User: The target is a transcriptional regulator from Mycobacterium.

Target sequence: MAHRFAIRRLGALPWPHGLGKNAGDTHPYKKLDTQLGSYLGDGRYDPAVHRRAYQSADPEYRRIVLDALNQMPWSIDLLDDVDAATTLARSSSLFDQPLPDDQSQWSDWARPYCTAKGLSRSWLGCPADIGPSRIADGRHRITYLRFHRPPEHEILVRVCGLPDNDNPGSPGIGKERSKPSAIRGH

Starting binder: MIKLTVRELEEMVDDEDADSDDFQFLFAYLLYMLENAKGSPDYGDWQRTYREVERAFREWKRRRYGRR

Computed backbone of the complex, before any changes:
Amino acid sequence: MAHRFAIRRLGALPWPHGLGKNAGDTHPYKKLDTQLGSYLGDGRYDPAVHRRAYQSADPEYRRIVLDALNQMPWSIDLLDDVDAATTLARSSSLFDQPLPDDQSQWSDWARPYCTAKGLSRSWLGCPADIGPSRIADGRHRITYLRFHRPPEHEILVRVCGLPDNDNPGSPGIGKERSKPSAIRGH
Amino acid sequence: MIKLTVRELEEMVDDEDADSDDFQFLFAYLLYMLENAKGSPDYGDWQRTYREVERAFREWKRRRYGRR
């Protein structure tokens, strides 16, 4: 199964199954989950509720969500980074070829468009990942883009034919799981 | 800001709900802690923690892109 680059309209992308996270107290998405819970109740887990709040230009929804997203380190340059990566995708024959398996092989041909933060943390190196029915990674960055670009705006994404990983809207940090030790080499 | 232990960082990056935003937040936190730890006994511990999170991020990307 393969991932590939694609150009997609923001308005055509899936809607989030949630934007809050069960994160540490200092993580902006912890407060976001609480505020969306107070405002939307269980609707905060329903992609149709998020779609309607966005499409109706609900100012309280916008305020709650952007208050959290503006605290993320990527918010400073995301809009320019996405547009630069998308322009590269449109003008480059590299997107007519299978993606290299090793992302380190992308850096030299992408260097004119990468920011000082490095390819691994740029949109080109870690774009949103769109599954068959959900945003598999990047639902917060996509939501930020939606508040700052019209629905017909086109962006570079990765597309995967695999079933979506369950989780971007689920509680995350602190979930119980099998305990590896803090030092994996017991 | 509260210090995170190596175990707490491992719990964050091993979480099945982890996404690229969690890693970008962790990198911003760790770069801030490294800058403030310069010249202290803790600096080496923060450097090692940064490298471990960097390794976890590469592993996370590999799993997501389906490469084995």

Reply: All structures and binding outcomes here are computed by a model, and none is measured.

User: What do the binder replacements F57M and Y65W do together?

Reply: The pair is predicted to improve binding and becomes the reference. Both sit in helix 3. Position 57 trades target S120 for C126, while W65 keeps target H3, leaves R158 and reaches D129, G131, A136 and C160. The broader ring may help, but the pose shifts and neither replacement can be credited alone.

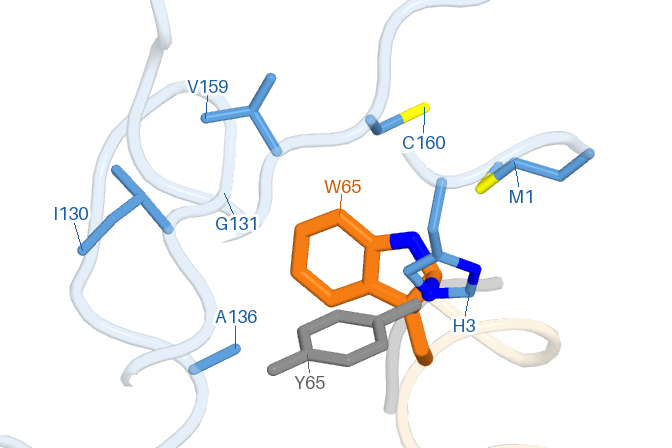
Y65W near target H3, G131, A136 and C160, with the old side chain gray, the new one orange and target residues blue. Throughout, dashed lines are the polar contacts of just the one model drawn; a bond that most other predictions lack is treated as absent in the text.

User: What about D21Y with R58E?

Reply: This variant ranks far lower, and the reference stays. D21, in helix 2, hydrogen-bonds to target Y29 and W74, whereas R58 has no steady partner. The variant cannot be placed reliably. A bulky ring replacing a small, enclosed acid is the likelier cause, though the trial does not separate the two.

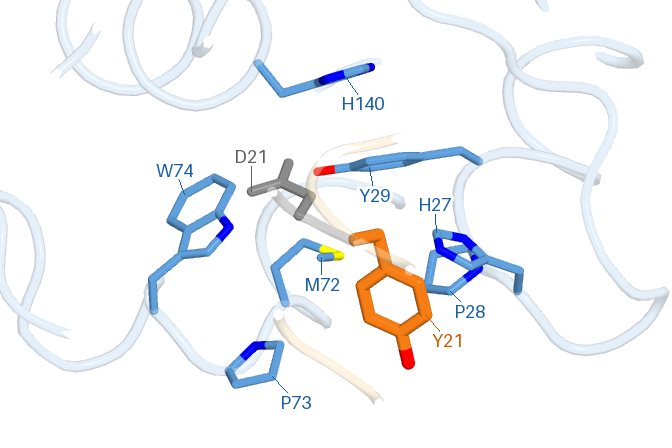
D21Y laid onto the reference pose, near target Y29, M72 and W74.

User: How does F27Q fare?

Reply: It is predicted to bind worse and is dropped. F27, in helix 2, rests against target S120 and R121, and with glutamine the pose becomes uncertain. A flat ring probably covers arginine's long side chain better than a flexible amide does.

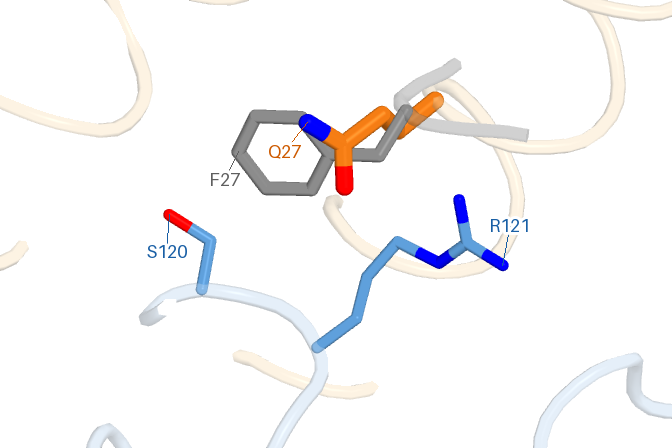
F27Q beside target S120 and R121.

User: And Q24M, in the same helix?

Reply: Predicted binding is improved, so M24 joins the reference. Glutamine touches target W74 and R121 and hydrogen-bonds to the S120 backbone. Methionine gives up that bond, keeps W74 and R121, and adds C126. Nonpolar contact seems worth more here than the hydrogen bond.

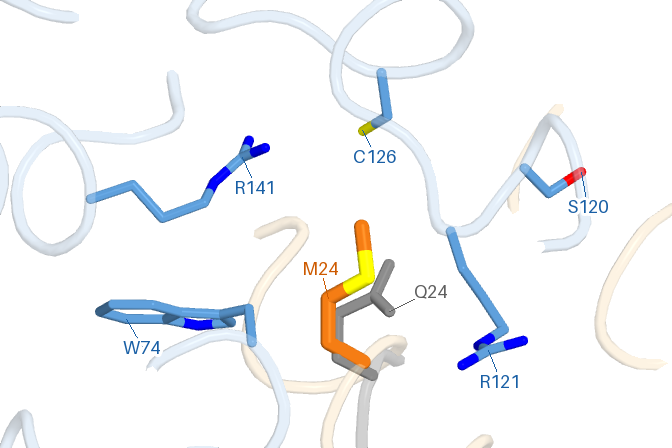
Q24M among target W74, S120, R121 and C126.

User: What happens with Y29I?

Reply: It ranks lower, so the binder keeps Y29. Neither side chain at this helix 2 position touches the target steadily. Binder W65 loses a hydrogen bond to target D129, but the local contacts do not explain the result.

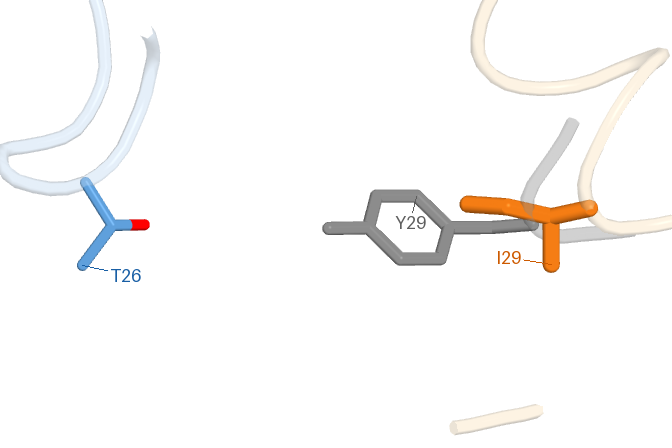
Y29I with target T26.

User: What does F25L do?

Reply: This replacement is computed to be favorable and is carried forward. F25, in helix 2, lies against target H27, P28 and M72, and leucine keeps H27 and M72. The pose shifts: binder K61 gains a hydrogen bond to the target G125 backbone, while W65 exchanges target D129 for Q103. A smaller hydrophobic side chain may let the binder settle more comfortably.

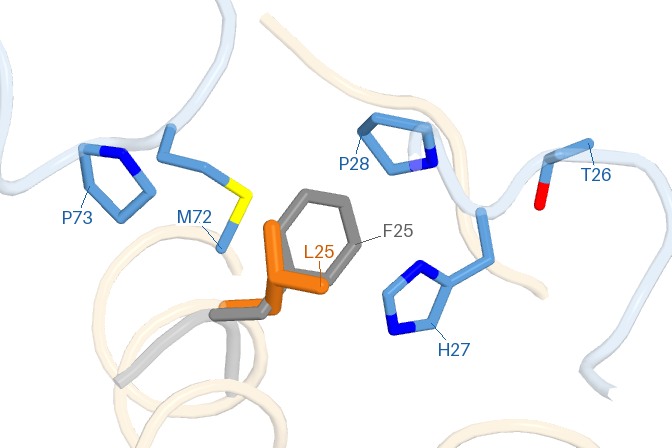
F25L near target H27, P28 and M72.

User: How about L31F?

Reply: It is predicted to impair binding and is not kept. L31, in helix 2, touches target R121. Phenylalanine loses that contact as the pose moves, suggesting that the rigid ring fits this spot poorly.

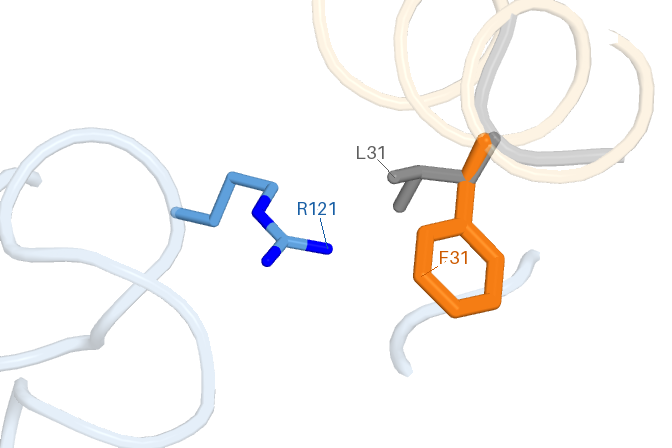
L31F beside target R121.

User: What about R58D?

Reply: Predicted binding is essentially unchanged, and R58 stays. Either residue only grazes target S120 from helix 3, though the pose shifts and binder W65 leaves target Q103. Charge seems to matter little here, which points further toward D21Y in the earlier pair.

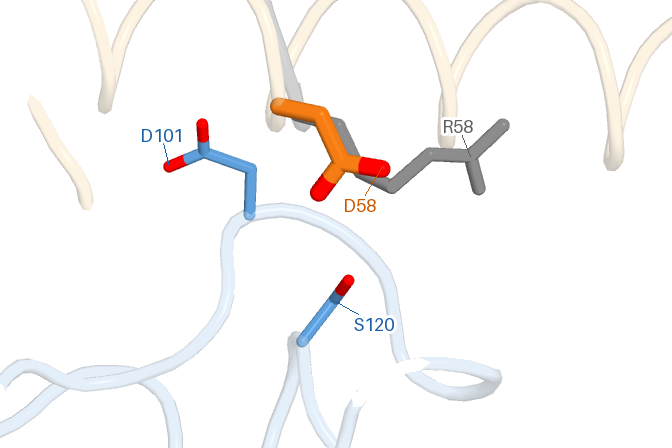
R58D with target D101 and S120.

User: And E8Q together with D21N?

Reply: The pair is predicted to bind far worse and is set aside. E8, in helix 1, hydrogen-bonds to target T26, and D21 to target Y29 and W74. No dependable pose emerges with the amides. They preserve size but remove negative charge, so charge may matter, although either replacement could be responsible.

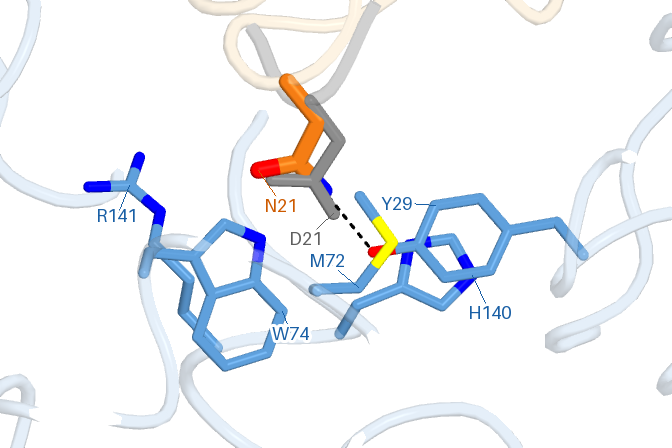
D21N among target Y29, M72, W74, H140 and R141.

User: What does D19H do?

Reply: Predicted binding is greatly reduced, so D19 remains. From the loop before helix 2, it forms a salt bridge with target K21. Histidine cannot supply that negative charge, which plausibly explains why the variant finds no reliable placement.

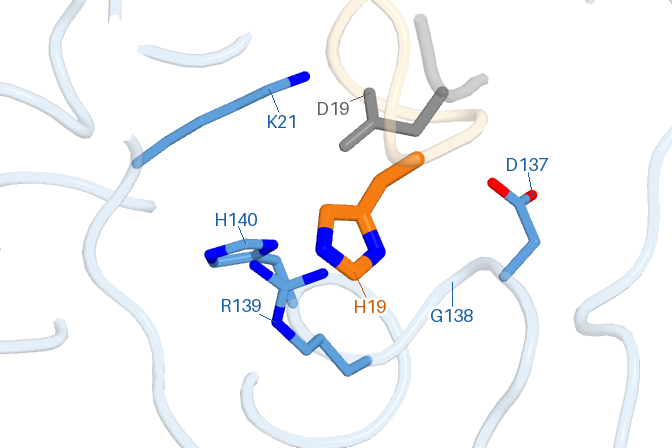
D19H laid onto the reference pose, near target K21, D137 and R139.

User: How does L25V compare?

Reply: It ranks far lower, and leucine stays. Valine loses target H27 and M72 and touches P73 instead. In the shifted pose, binder D21 and D22 lose their hydrogen bonds to target W74 and H27, respectively, and new salt bridges from binder K61 evidently do not compensate. Valine is probably too short, and its branching suits a helix less well.

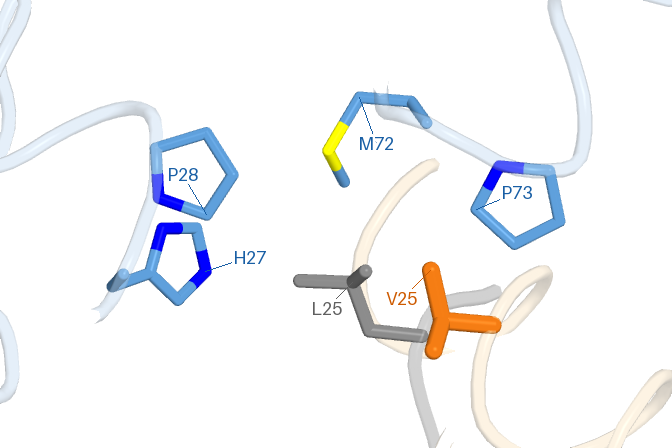
L25V near target H27, M72 and P73.

User: What about L31W with E59N?

Reply: Together they are computed to be unfavorable, leaving the reference as it is. Tryptophan loses leucine's contact with target R121 and the pose moves, while position 59, in helix 3, has no steady contact either way. This resembles L31F, though E59N may contribute.

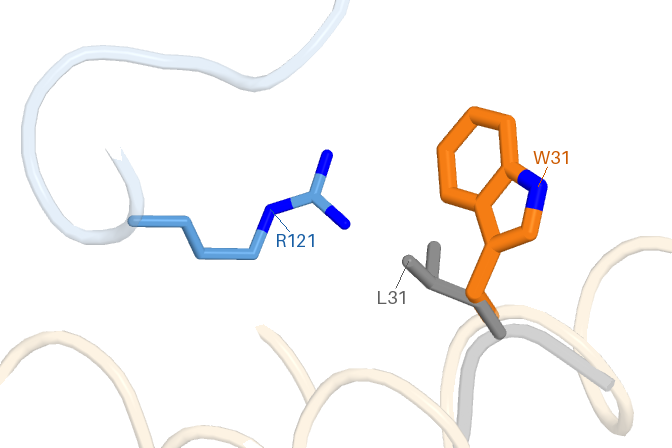
L31W beside target R121.

User: And D22Y?

Reply: It is predicted to impair binding severely and is discarded. D22, in helix 2, makes a salt bridge with target K21 and a hydrogen bond with H27. Tyrosine leaves the pose unresolved, probably because it removes the charge and adds bulk where a short acid fits.

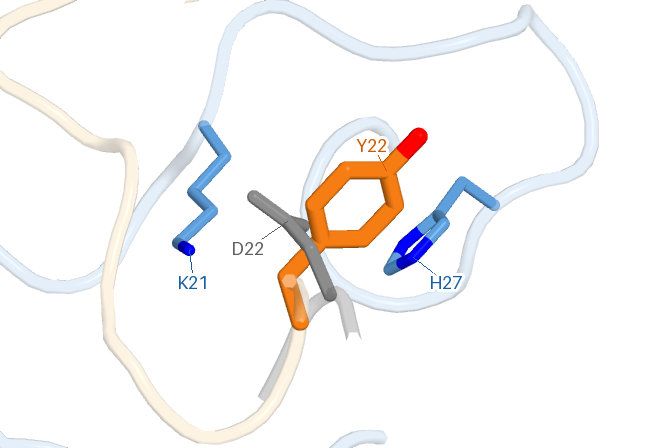
D22Y near target K21 and H27.

User: What happens with L25Y?

Reply: The variant is predicted to bind much worse, so L25 is retained. Tyrosine keeps target H27 and M72 and adds P28, but the pose shifts, breaking the hydrogen bonds from binder D22 to target H27 and binder K61 to target G125. Since phenylalanine makes the same local contacts in earlier references, the hydroxyl may be a burden beyond the ring's bulk.

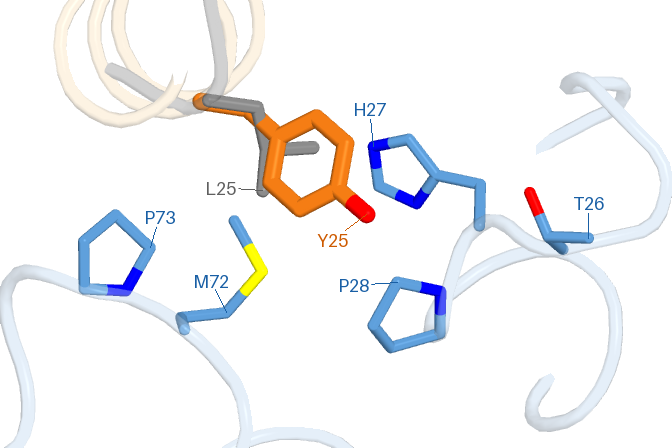
L25Y near target H27, P28 and M72.

User: How do E52R and W65Y fare together?

Reply: They rank far higher and give the new reference. Position 52, in helix 3, has no steady contact before or after. W65 lies against target Q103, W106 and R158, with a backbone hydrogen bond to H3. The restored tyrosine touches H3, R158 and D129, and hydrogen-bonds to D129.

The pose also shifts: binder M1 and I2 form backbone hydrogen bonds with target Q71, and I2 meets P73, while binder D21 gives up its hold on target M72 and W74. The added contact at the binder's N-terminus may help, but the gain cannot be assigned to either replacement.

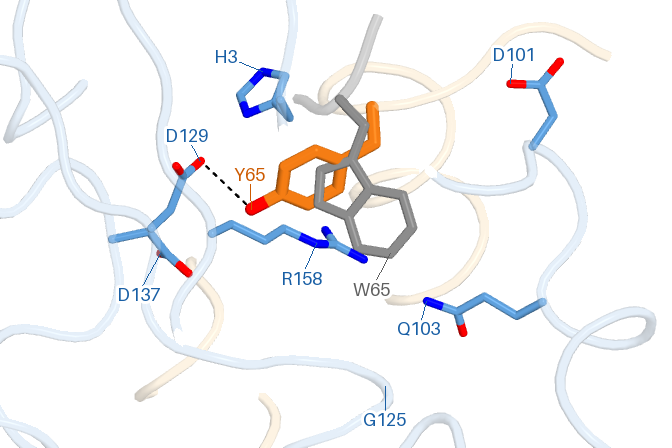
W65Y near target H3, Q103, D129 and R158.

User: Which design is best overall?

Reply: The current reference, which is predicted to bind far better than the start and has a confidently modelled interface. It carries Q24M, F25L, E52R and F57M, with position 65 back to tyrosine.

Final binder: MIKLTVRELEEMVDDEDADSDDFMLLFAYLLYMLENAKGSPDYGDWQRTYRRVERAMREWKRRRYGRR

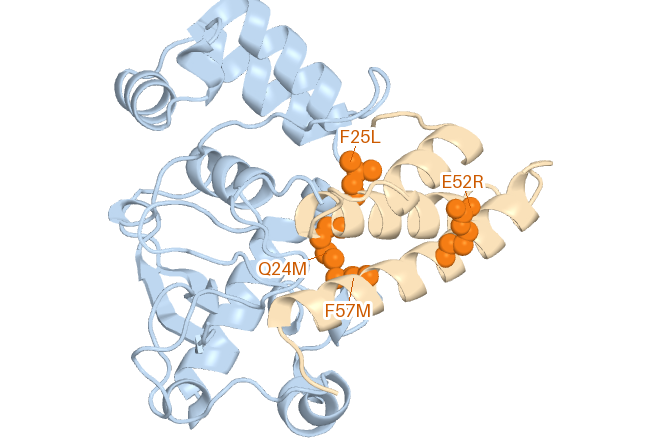
The final complex, with the target pale blue, the binder pale orange and side chains that differ from the start as orange spheres.

User: What does this target want from a binder?

Reply: The predictions favor short acids around the start of helix 2. Binder D19 and D22 pair with target K21, and D21 ends up engaging target H140 and R141. The evidence for D21 is less direct, coming only from paired replacements.

Next to these, they favor well-sized nonpolar side chains: methionine at binder position 24 against target W74, R121 and C126, leucine at 25 against P28, Y29, M72 and P73, and phenylalanine at 27 against R121. Binder Y29 and L31 also outrank their tested alternatives. In helix 3, the best design sets M57 against target C126 and Y65 against H3, D129 and R158, though neither is tested alone.

The predictions argue against removing those acids, and against valine or tyrosine at 25, glutamine at 27, isoleucine at 29 and aromatic rings at 31.